Interviewer: The target is a DUF503 domain-containing protein from Actinomycetota: MPAFVCLIEVRLHLNDSHDLKGKRKLLHSLKAQLRQRFGASVAEVDGHDTWQRTTLVCALVGGGDVGRRADDLERHVEARCPDGCIFERDLLSLADIRG

The starting antibody Fv, numbered sequentially along each chain, is: VH: EVQLVQSGAEVKKPGSSVKVSCKASGGTFSNYAISWVRQAPGQGLEWMGGIMPLFGVINYAQKFQGRVTITADESTSTAYMELSSLRSEDTAVYYCARAGKGRSSSFASWGQGTLVTVSS VL: NFMLTQPHSVSESPGKTVTISCTRSSGGIFGNGVYWYQQRPGSAPTTVIYRDDKRASGVPDRFSGSIDSSSNSASLTISGLKTEDEADYYCQSSDLIKRVIVFGGGTKLTVL

Folding the sequences together gives this model.
């Protein structure tokens, strides 16, 4: 089975200027875009001490192109995150998951 | 261009602590991950931990959990690494390194290193 | 955790080409990237390759990096070898979800 899972942890800082309602609108739109445009499964995962900090976990499943798709996803997010974003990624085969 | 300037060499006794500083200049400090890496004489590089100041995230290598404390002062663009309960095998050069933009586990810029000698 | 295995030393004559391997013990080599650092004696490391195959600023184009997923390894290749290339070279990879960063054991390159 030539399938991989690419996990991408996306840390976002949504600086300012926007209230909580603006943050939720941006995140809703971004999550929808990641799902629709890149085929990612997306979850918002954290108990942050400030509303400006958000973590998304994305999962991409695919073959040999999954790394390129992850790169495209990261570029998309970076273009929409002017205040800072950090990406962490792991590529797992079935053997990697089974240990 | 980012320059990372570390505090000077130290000589310490077993059981004591050392705190090494790493001042960043020439760029935004808080938006980047800062890591600490050590190198014992004649040995390889060993990651100790890192901090992402903007996100309030600190990670420690398991080997150093409980003995290392990493902090940052955004107002002075300075990161700190404190290692406690020093032993002779902690004698090493301690480097700080800043990650590349958008990463937490790459080391794009390196400090000059701080020699810490632990002797009885 | 995983390990990165490098040959302890390699040597080659000026003008020739050397390749330094870096094999990952578990988890995929392809992921958040493989990085290569050069360390000359008495100096701090400097980055030569980032994200598998990209040269850092100021690094000559005779340095190249590559990934081989079938052998779960990365390689640093230095062509047109010069005496100034004599240094220790470290690969680095990570498991970023588990927040583990690992260096290879290092390779001493001797230019004869």
């Amino acid at each position: 089975m030539p399938a991989f899972v690419c996990l991408i942890e996306v840390r976002l800082h949504l600086n300012d200027s926007h209230d909580l309602k603006g943050k939720r609108k941006l995140l809703h739109s971004l999550k929808a875009q990641l799902r629709q445009r890149f085929g990612a499964s997306v979850a918002e995962v954290d108990g942050h001490d400030t509303w400006q900090r958000t973590t998304l976990v994305c999962a991409l499943v695919g073959g040999g192109d999954v790394g390129r798709r992850a790169d495209d996803l990261e570029r998309h997010v970076e273009a929409r995150c002017p205040d800072g974003c950090i990406f962490e990624r792991d590529l797992l085969s079935l053997a990697d998951i089974r240990g | 261009e980012v320059q990372l300037v570390q505090s000077g060499a130290e000589v310490k006794k077993p059981g004591s602590s050392v705190k090494v500083s790493c001042k960043a200049s020439g760029g935004t400090f808080s938006n980047y991950a800062i890591s600490w890496v050590r190198q014992a004489p004649g040995q390889g590089l060993e990651w100790m931990g890192g901090i992402m100041p903007l996100f309030g995230v600190i990670n420690y290598a398991q080997k150093f959990q409980g003995r290392v404390t990493i902090t940052a002062d955004e107002s002075t663009s300075t990161a700190y690494m404190e290692l406690s309960s020093l032993r002779s095998e902690d004698t090493a050069v301690y480097y700080c390194a800043r990650a590349g933009k958008g990463r937490s586990s790459s080391f794009a810029s390196w400090g000059q290193g701080t020699l810490v000698t632990v002797s009885s | 955790n995983f390990m990165l295995t490098q040959p302890h030393s390699v040597s080659e004559s000026p003008g020739k080409t050397v390749t330094i391997s870096c094999t990952r013990s578990s988890g995929g080599i392809f992921g958040n990237g493989v990085y290569w650092y050069q360390q000359r004696p008495g100096s701090a490391p400097t980055t030569v390759i980032y994200r598998d195959d990209k040269r850092a600023s100021g690094v000559p184009d005779r340095f190249s990096g590559s990934i081989d997923s079938s052998s779960n390894s990365a390689s640093l290749t230095i062509s047109g070898l010069k005496t100034e290339d004599e240094a220790d070279y470290y690969c680095q990879s990570s498991d970023l979800i588990k927040r583990v960063i690992v260096f290879g054991g290092g390779t001493k390159l001797t230019v004869l």

Designer: All structures and binding effects here come from a computer model, not from measurement.

Interviewer: Heavy K101 grazes target E78, and heavy G102 makes a backbone-to-backbone hydrogen bond with target F87. Is predicted binding preserved, improved, or reduced following heavy K101H and G102A?

Designer: Reduced. The model cannot place this variant with confidence, so there are no new contacts to interpret. The pair may disturb the shape of CDR-H3, but neither substitution can be blamed alone. The starting design remains the baseline.

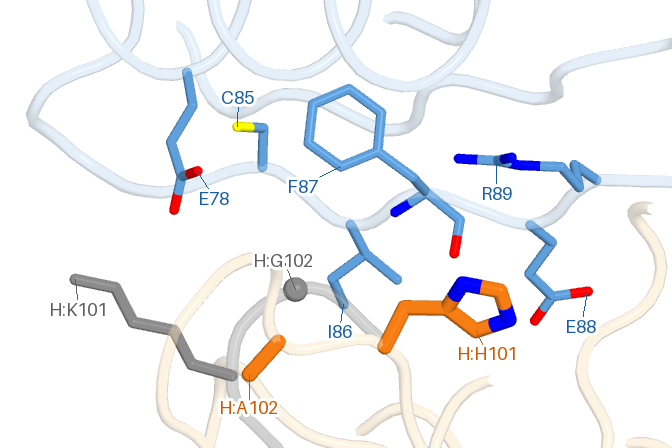
Heavy G102A and K101H near target E78 and F87, with old side chains gray, new ones orange and target residues blue. Here and below, any dashes link polar atoms that lie close in one sampled model; only those that persist from model to model count as bonds in the text.

Interviewer: Heavy F55, in CDR-H2, rests against target R11, L12, H13 and I86, and its backbone hydrogen-bonds to target R53. Is predicted binding enhanced by the heavy F55P variant?

Designer: No, diminished, and no reliable pose emerges. Proline removes a broad aromatic surface and constrains the backbone, either of which could loosen this part of the interface. The phenylalanine stays.

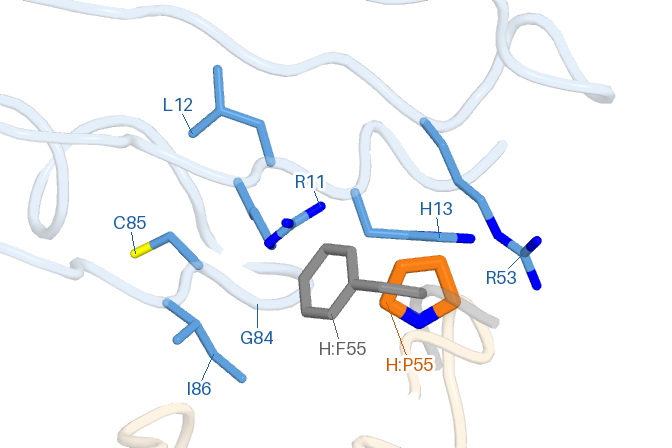
Heavy F55P laid onto the baseline pose, near target R11, L12, H13, R53 and I86.

Interviewer: Heavy L54 lies against target H13 with a backbone hydrogen bond to target R53, while heavy K101 skims target E78. Would swapping the baseline for heavy L54I with K101P improve our hit?

Designer: No, it's a predicted setback, and the baseline stands. The bound arrangement is uncertain. Isoleucine branches close to the backbone and proline restricts it, so either might distort its loop.

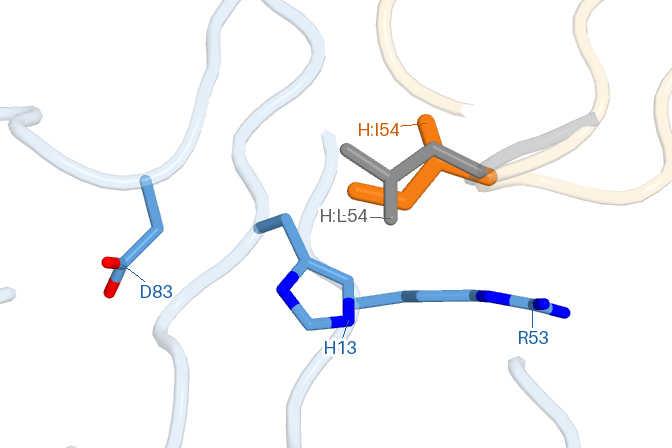
Heavy L54I laid onto the baseline pose, near target H13, R53 and D83.

Interviewer: Heavy G102 holds target F87 through backbone alone. Does heavy G102M weaken the modelled interaction?

Designer: No, it is predicted to tighten. Methionine keeps the backbone bond and lays its side chain against target E78 and F87. That added packing probably explains the gain, and this variant becomes the baseline.

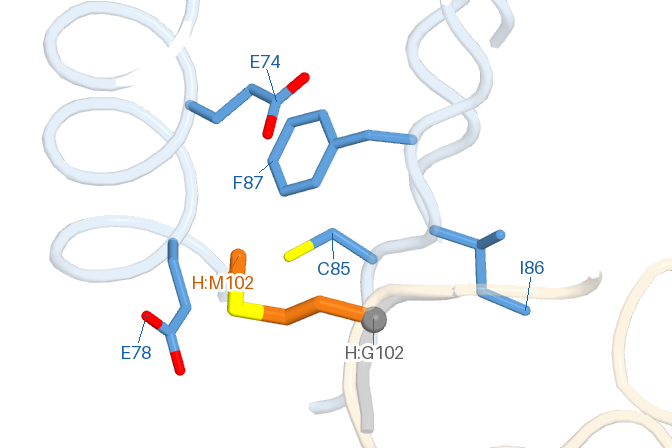
Heavy G102M beside target E74, E78 and F87.

Interviewer: Heavy M102 now covers target E78 and F87, and light F30, in CDR-L1, sits against target F4 and L91. Compared with the baseline, does heavy M102G with light F30G have improved predicted binding?

Designer: Yes, it has improved, and both substitutions carry forward. Heavy G102 retains just the backbone bond, and light G30 hardly reaches target L91. This variant differs from the start only by light F30G, which therefore earns the credit. Lost contacts don't explain a gain, though perhaps the bulky ring hinders the seating of the light chain.

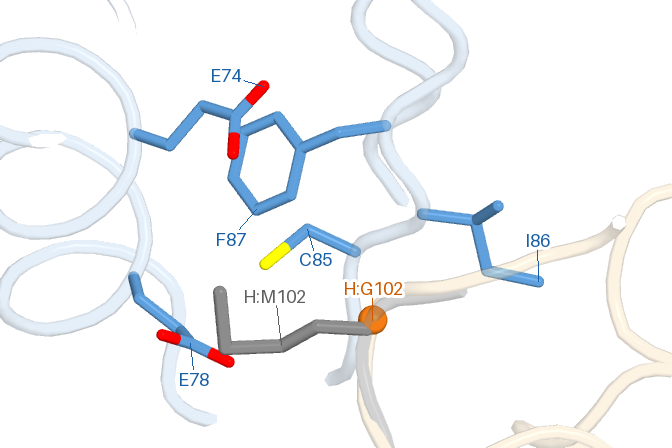
Heavy M102G beside target E74, E78 and F87.

Interviewer: Heavy L54 contacts target H13 and R53, while light N32 only brushes target R89 and D90. Is it true that heavy L54N with light N32Y would leave binding unaffected?

Designer: No, predicted binding would drop, so neither is kept. Heavy N54 preserves the leucine's contacts, light Y32 leans on target R89, and heavy N31 gains a hydrogen bond to the backbone of target D83. These contacts don't account for the decline, and either substitution could be responsible.

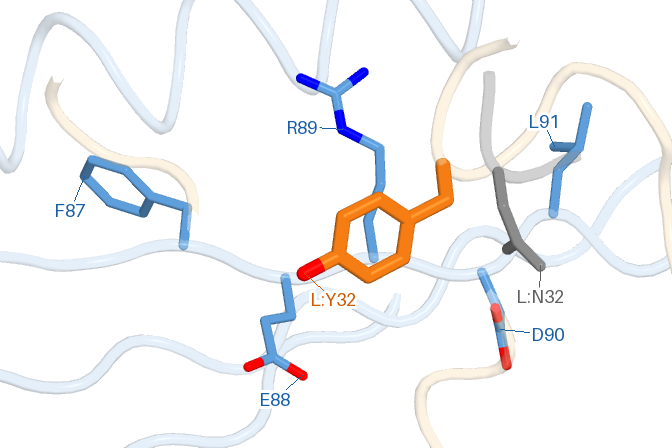
Light N32Y beside target E88, R89 and D90.

Interviewer: Light G30 scarcely meets target L91, and light D95, in CDR-L3, sits close to the similarly negative target D90. Is predicted binding preserved, improved, or reduced following light G30R and D95S?

Designer: Improved. Light R30 lies along target L91, light S95 makes only slight contact with target D90, and heavy S105 gains a hydrogen bond to target E88. Arginine's long carbon stem can pack against leucine, and serine removes a likely repulsion, but their contributions aren't separated. Both enter the baseline.

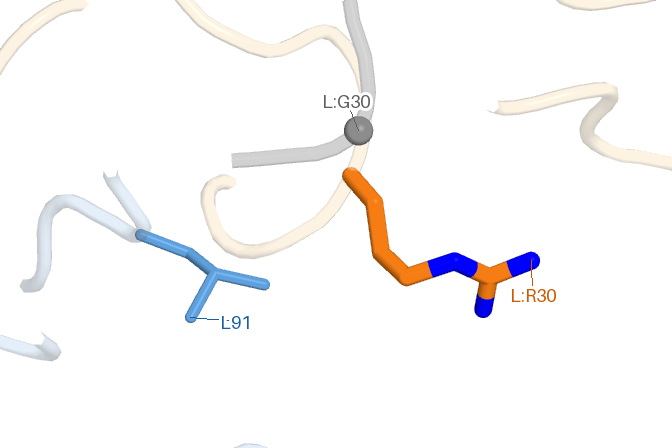
Light G30R beside target L91.

Interviewer: Heavy N31, in CDR-H1, lightly touches target D83 and I86. Is predicted binding enhanced by the heavy N31D variant?

Designer: No, diminished. The aspartate keeps a faint contact with target I86 and no longer reaches target D83. Repulsion between the two acidic side chains is a plausible cause, and the asparagine stays.

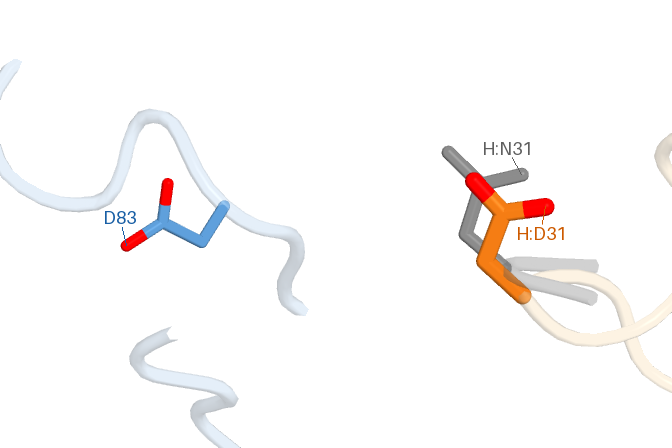
Heavy N31D beside target D83.

Interviewer: Heavy G56, in CDR-H2, just grazes target R53. Would swapping the baseline for the heavy G56A variant improve our hit?

Designer: No, the prediction is a lateral change. Alanine meets target R53 just as lightly, so its methyl group seems to fit without adding useful packing. The baseline keeps glycine.

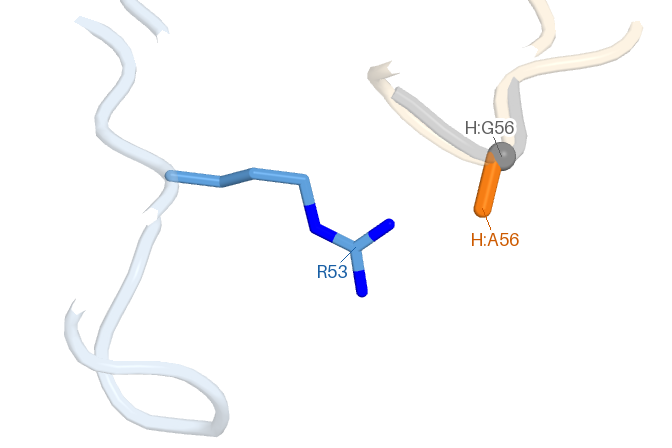
Heavy G56A beside target R53.

Interviewer: Heavy N31 skims target D83 and I86, and heavy L54 engages target H13 and R53. Does heavy N31R with L54R weaken the modelled interaction?

Designer: No, it is essentially unaffected in the model. Heavy R31 brushes target D83, G84 and I86. Heavy R54 keeps the leucine's contacts and hydrogen-bonds to the backbone of target D83. Heavy F55 also picks up target C85, and light N32 target E88. The cost of ordering two flexible arginines may offset these additions. Neither is adopted.

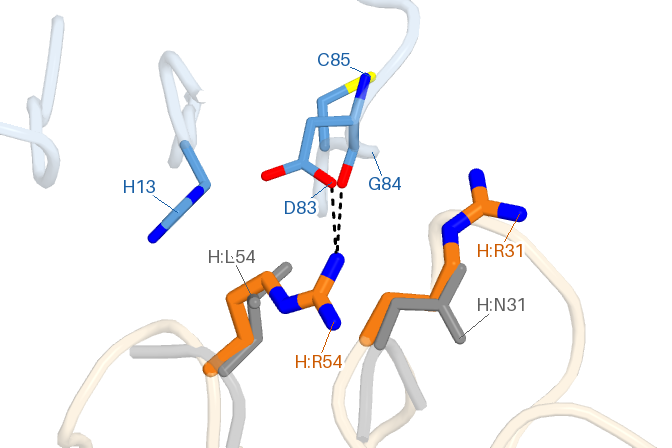
Heavy L54R and N31R near target H13, D83, G84 and C85.

Interviewer: Heavy G56 lies at the fringe of the positive target R53. Compared with the baseline, does the heavy G56D version have improved binding?

Designer: No, predicted binding is on a par, so glycine stays. The aspartate does form a salt bridge with target R53, but such a bridge may only repay what both charges give up in contact with water.

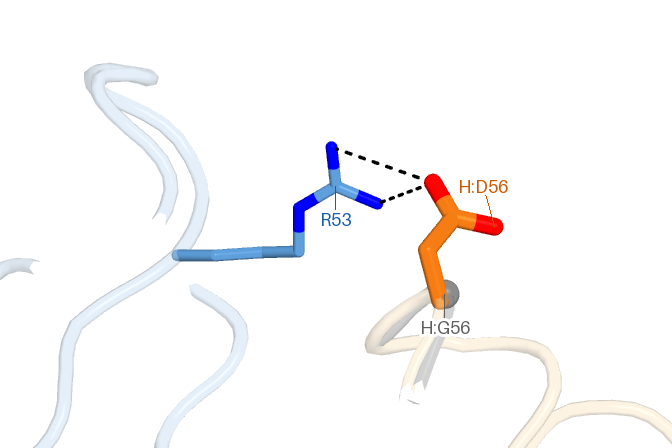
Heavy G56D beside target R53.

Interviewer: Heavy G102 bonds to the backbone of target F87. Light R99, in CDR-L3, forms a salt bridge with target E9 but sits near the positive target R11. Is it true that heavy G102Q with light R99K would leave predicted binding unaffected?

Designer: Yes, essentially unaffected. Heavy Q102 keeps the backbone bond and adds packing and a hydrogen bond with target E78, while light K99 has no lasting contact. Heavy R103 settles against target F87, and light N32 against target E88. Gains and losses may cancel, and the baseline is unchanged.

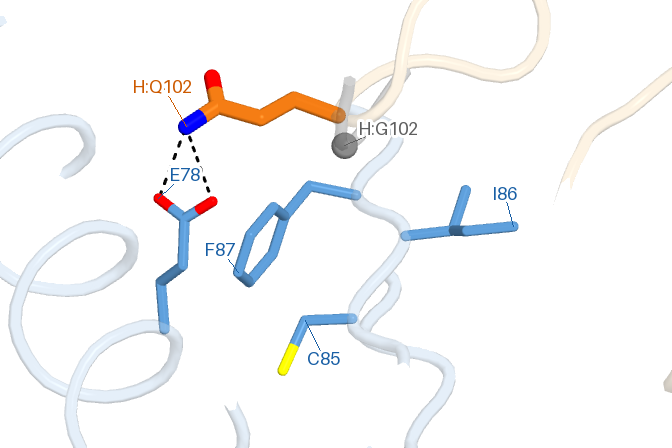
Heavy G102Q beside target E78 and F87.

Interviewer: Heavy G56 brushes target R53, and light R30 rests on target L91. Is predicted binding preserved, improved, or reduced following heavy G56T and light R30K?

Designer: Preserved. Light K30 still rests on target L91, suggesting that either long side chain serves, and heavy T56 makes no consistent contact. Target R53 loses its bond to the heavy L54 backbone but gains packing from heavy F55. Light N32 and I97 gain contacts with target E88 and L92, respectively. The rearrangement seems to balance out, and neither substitution is kept.

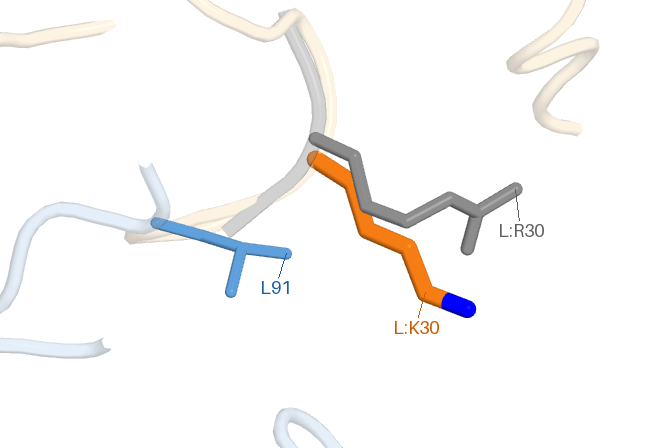
Light R30K beside target L91.

Interviewer: Heavy S105, in CDR-H3, hydrogen-bonds to target E88 through both backbone and side chain. Would swapping the baseline for heavy S105K improve our hit?

Designer: No, it's predicted to be a lateral change. Lysine lies against target E88 and forms a salt bridge with it. Meanwhile light R99 loses both its bridge to target E9 and its closeness to target R11. This looks like an even trade of polar contacts, and serine stays.

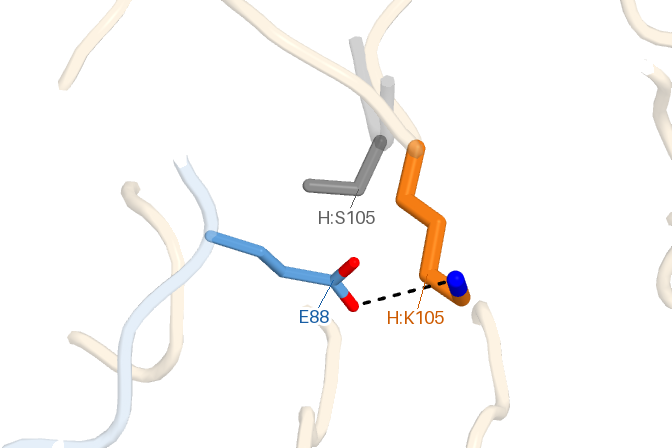
Heavy S105K beside target E88.

Interviewer: Light N32, in CDR-L1, leans on target R89 in the baseline. Does light N32D weaken the modelled interaction?

Designer: No, it is predicted to tighten, and the substitution is kept. The aspartate hydrogen-bonds to the backbone of target R89. Heavy R103 gains packing with target F87 and light R99 gains a salt bridge to target E88, although heavy S105 loses a hydrogen bond to that glutamate. A compact carboxylate is a good acceptor for a backbone NH, and it may help seat the neighbouring loops along this strand.

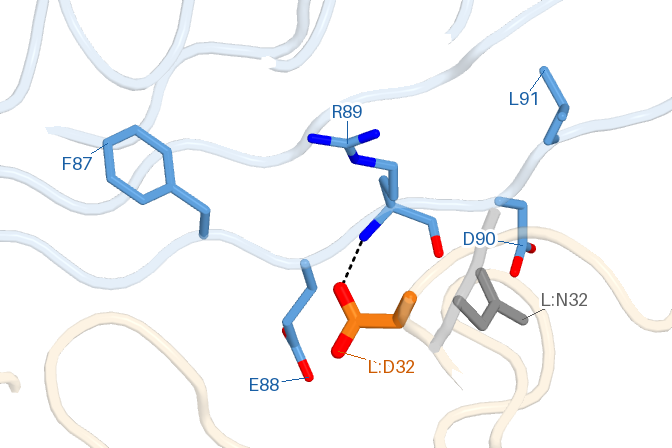
Light N32D beside target E88, R89 and D90.

Interviewer: Which design comes out best overall?

Designer: The one with light F30R, N32D and D95S and the original heavy chain. Its predicted binding is far better than the starting design's, and its interface is modelled with confidence. Its sequence is: VH: EVQLVQSGAEVKKPGSSVKVSCKASGGTFSNYAISWVRQAPGQGLEWMGGIMPLFGVINYAQKFQGRVTITADESTSTAYMELSSLRSEDTAVYYCARAGKGRSSSFASWGQGTLVTVSS VL: NFMLTQPHSVSESPGKTVTISCTRSSGGIRGDGVYWYQQRPGSAPTTVIYRDDKRASGVPDRFSGSIDSSSNSASLTISGLKTEDEADYYCQSSSLIKRVIVFGGGTKLTVL

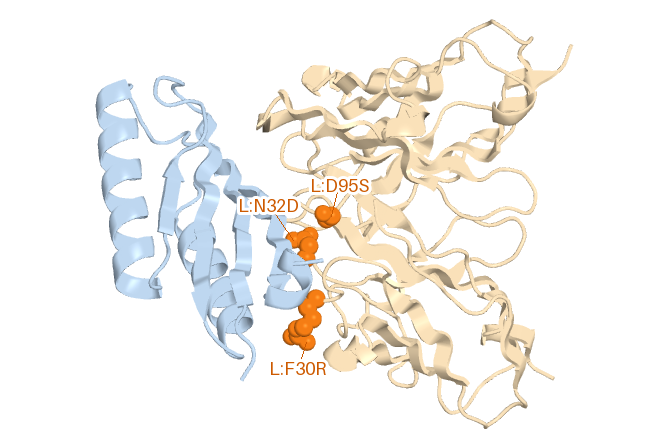
The whole final complex, with the target pale blue, the binder pale orange and side chains that differ from the start as orange spheres.

Interviewer: What does this target want from a binder?

Designer: The predictions favor a binder that follows the target strand from I86 to L92, engaging its backbone as well as its side chains. Heavy G102 bonds to the backbone of target F87, and a small acidic residue at light 32 bonds to that of target R89.

Nonpolar packing flanks those bonds. Heavy M52, L54, F55 and V57 cover the patch around target R11, H13 and I86, with the aromatic heavy F55 central. Light L96 and I97 cover target L7 and its surroundings, and their backbones bond to target D90. The target's acids take positive or polar partners: heavy R103 for E74, heavy S104 for E88, and light R99 for E9 and E88. At light 30, arginine or lysine suits target L91, in designs that also carry a neutral serine at light 95. Methionine at heavy 102 helps the starting design but is untested with the final light chain.

The predictions argue against phenylalanine at light 30, proline at heavy 55 and aspartate at heavy 31, near target D83. Changes at heavy 101 warrant caution, though that evidence comes only from paired substitutions. Extra salt bridges from heavy 56 or 105 bring no predicted gain.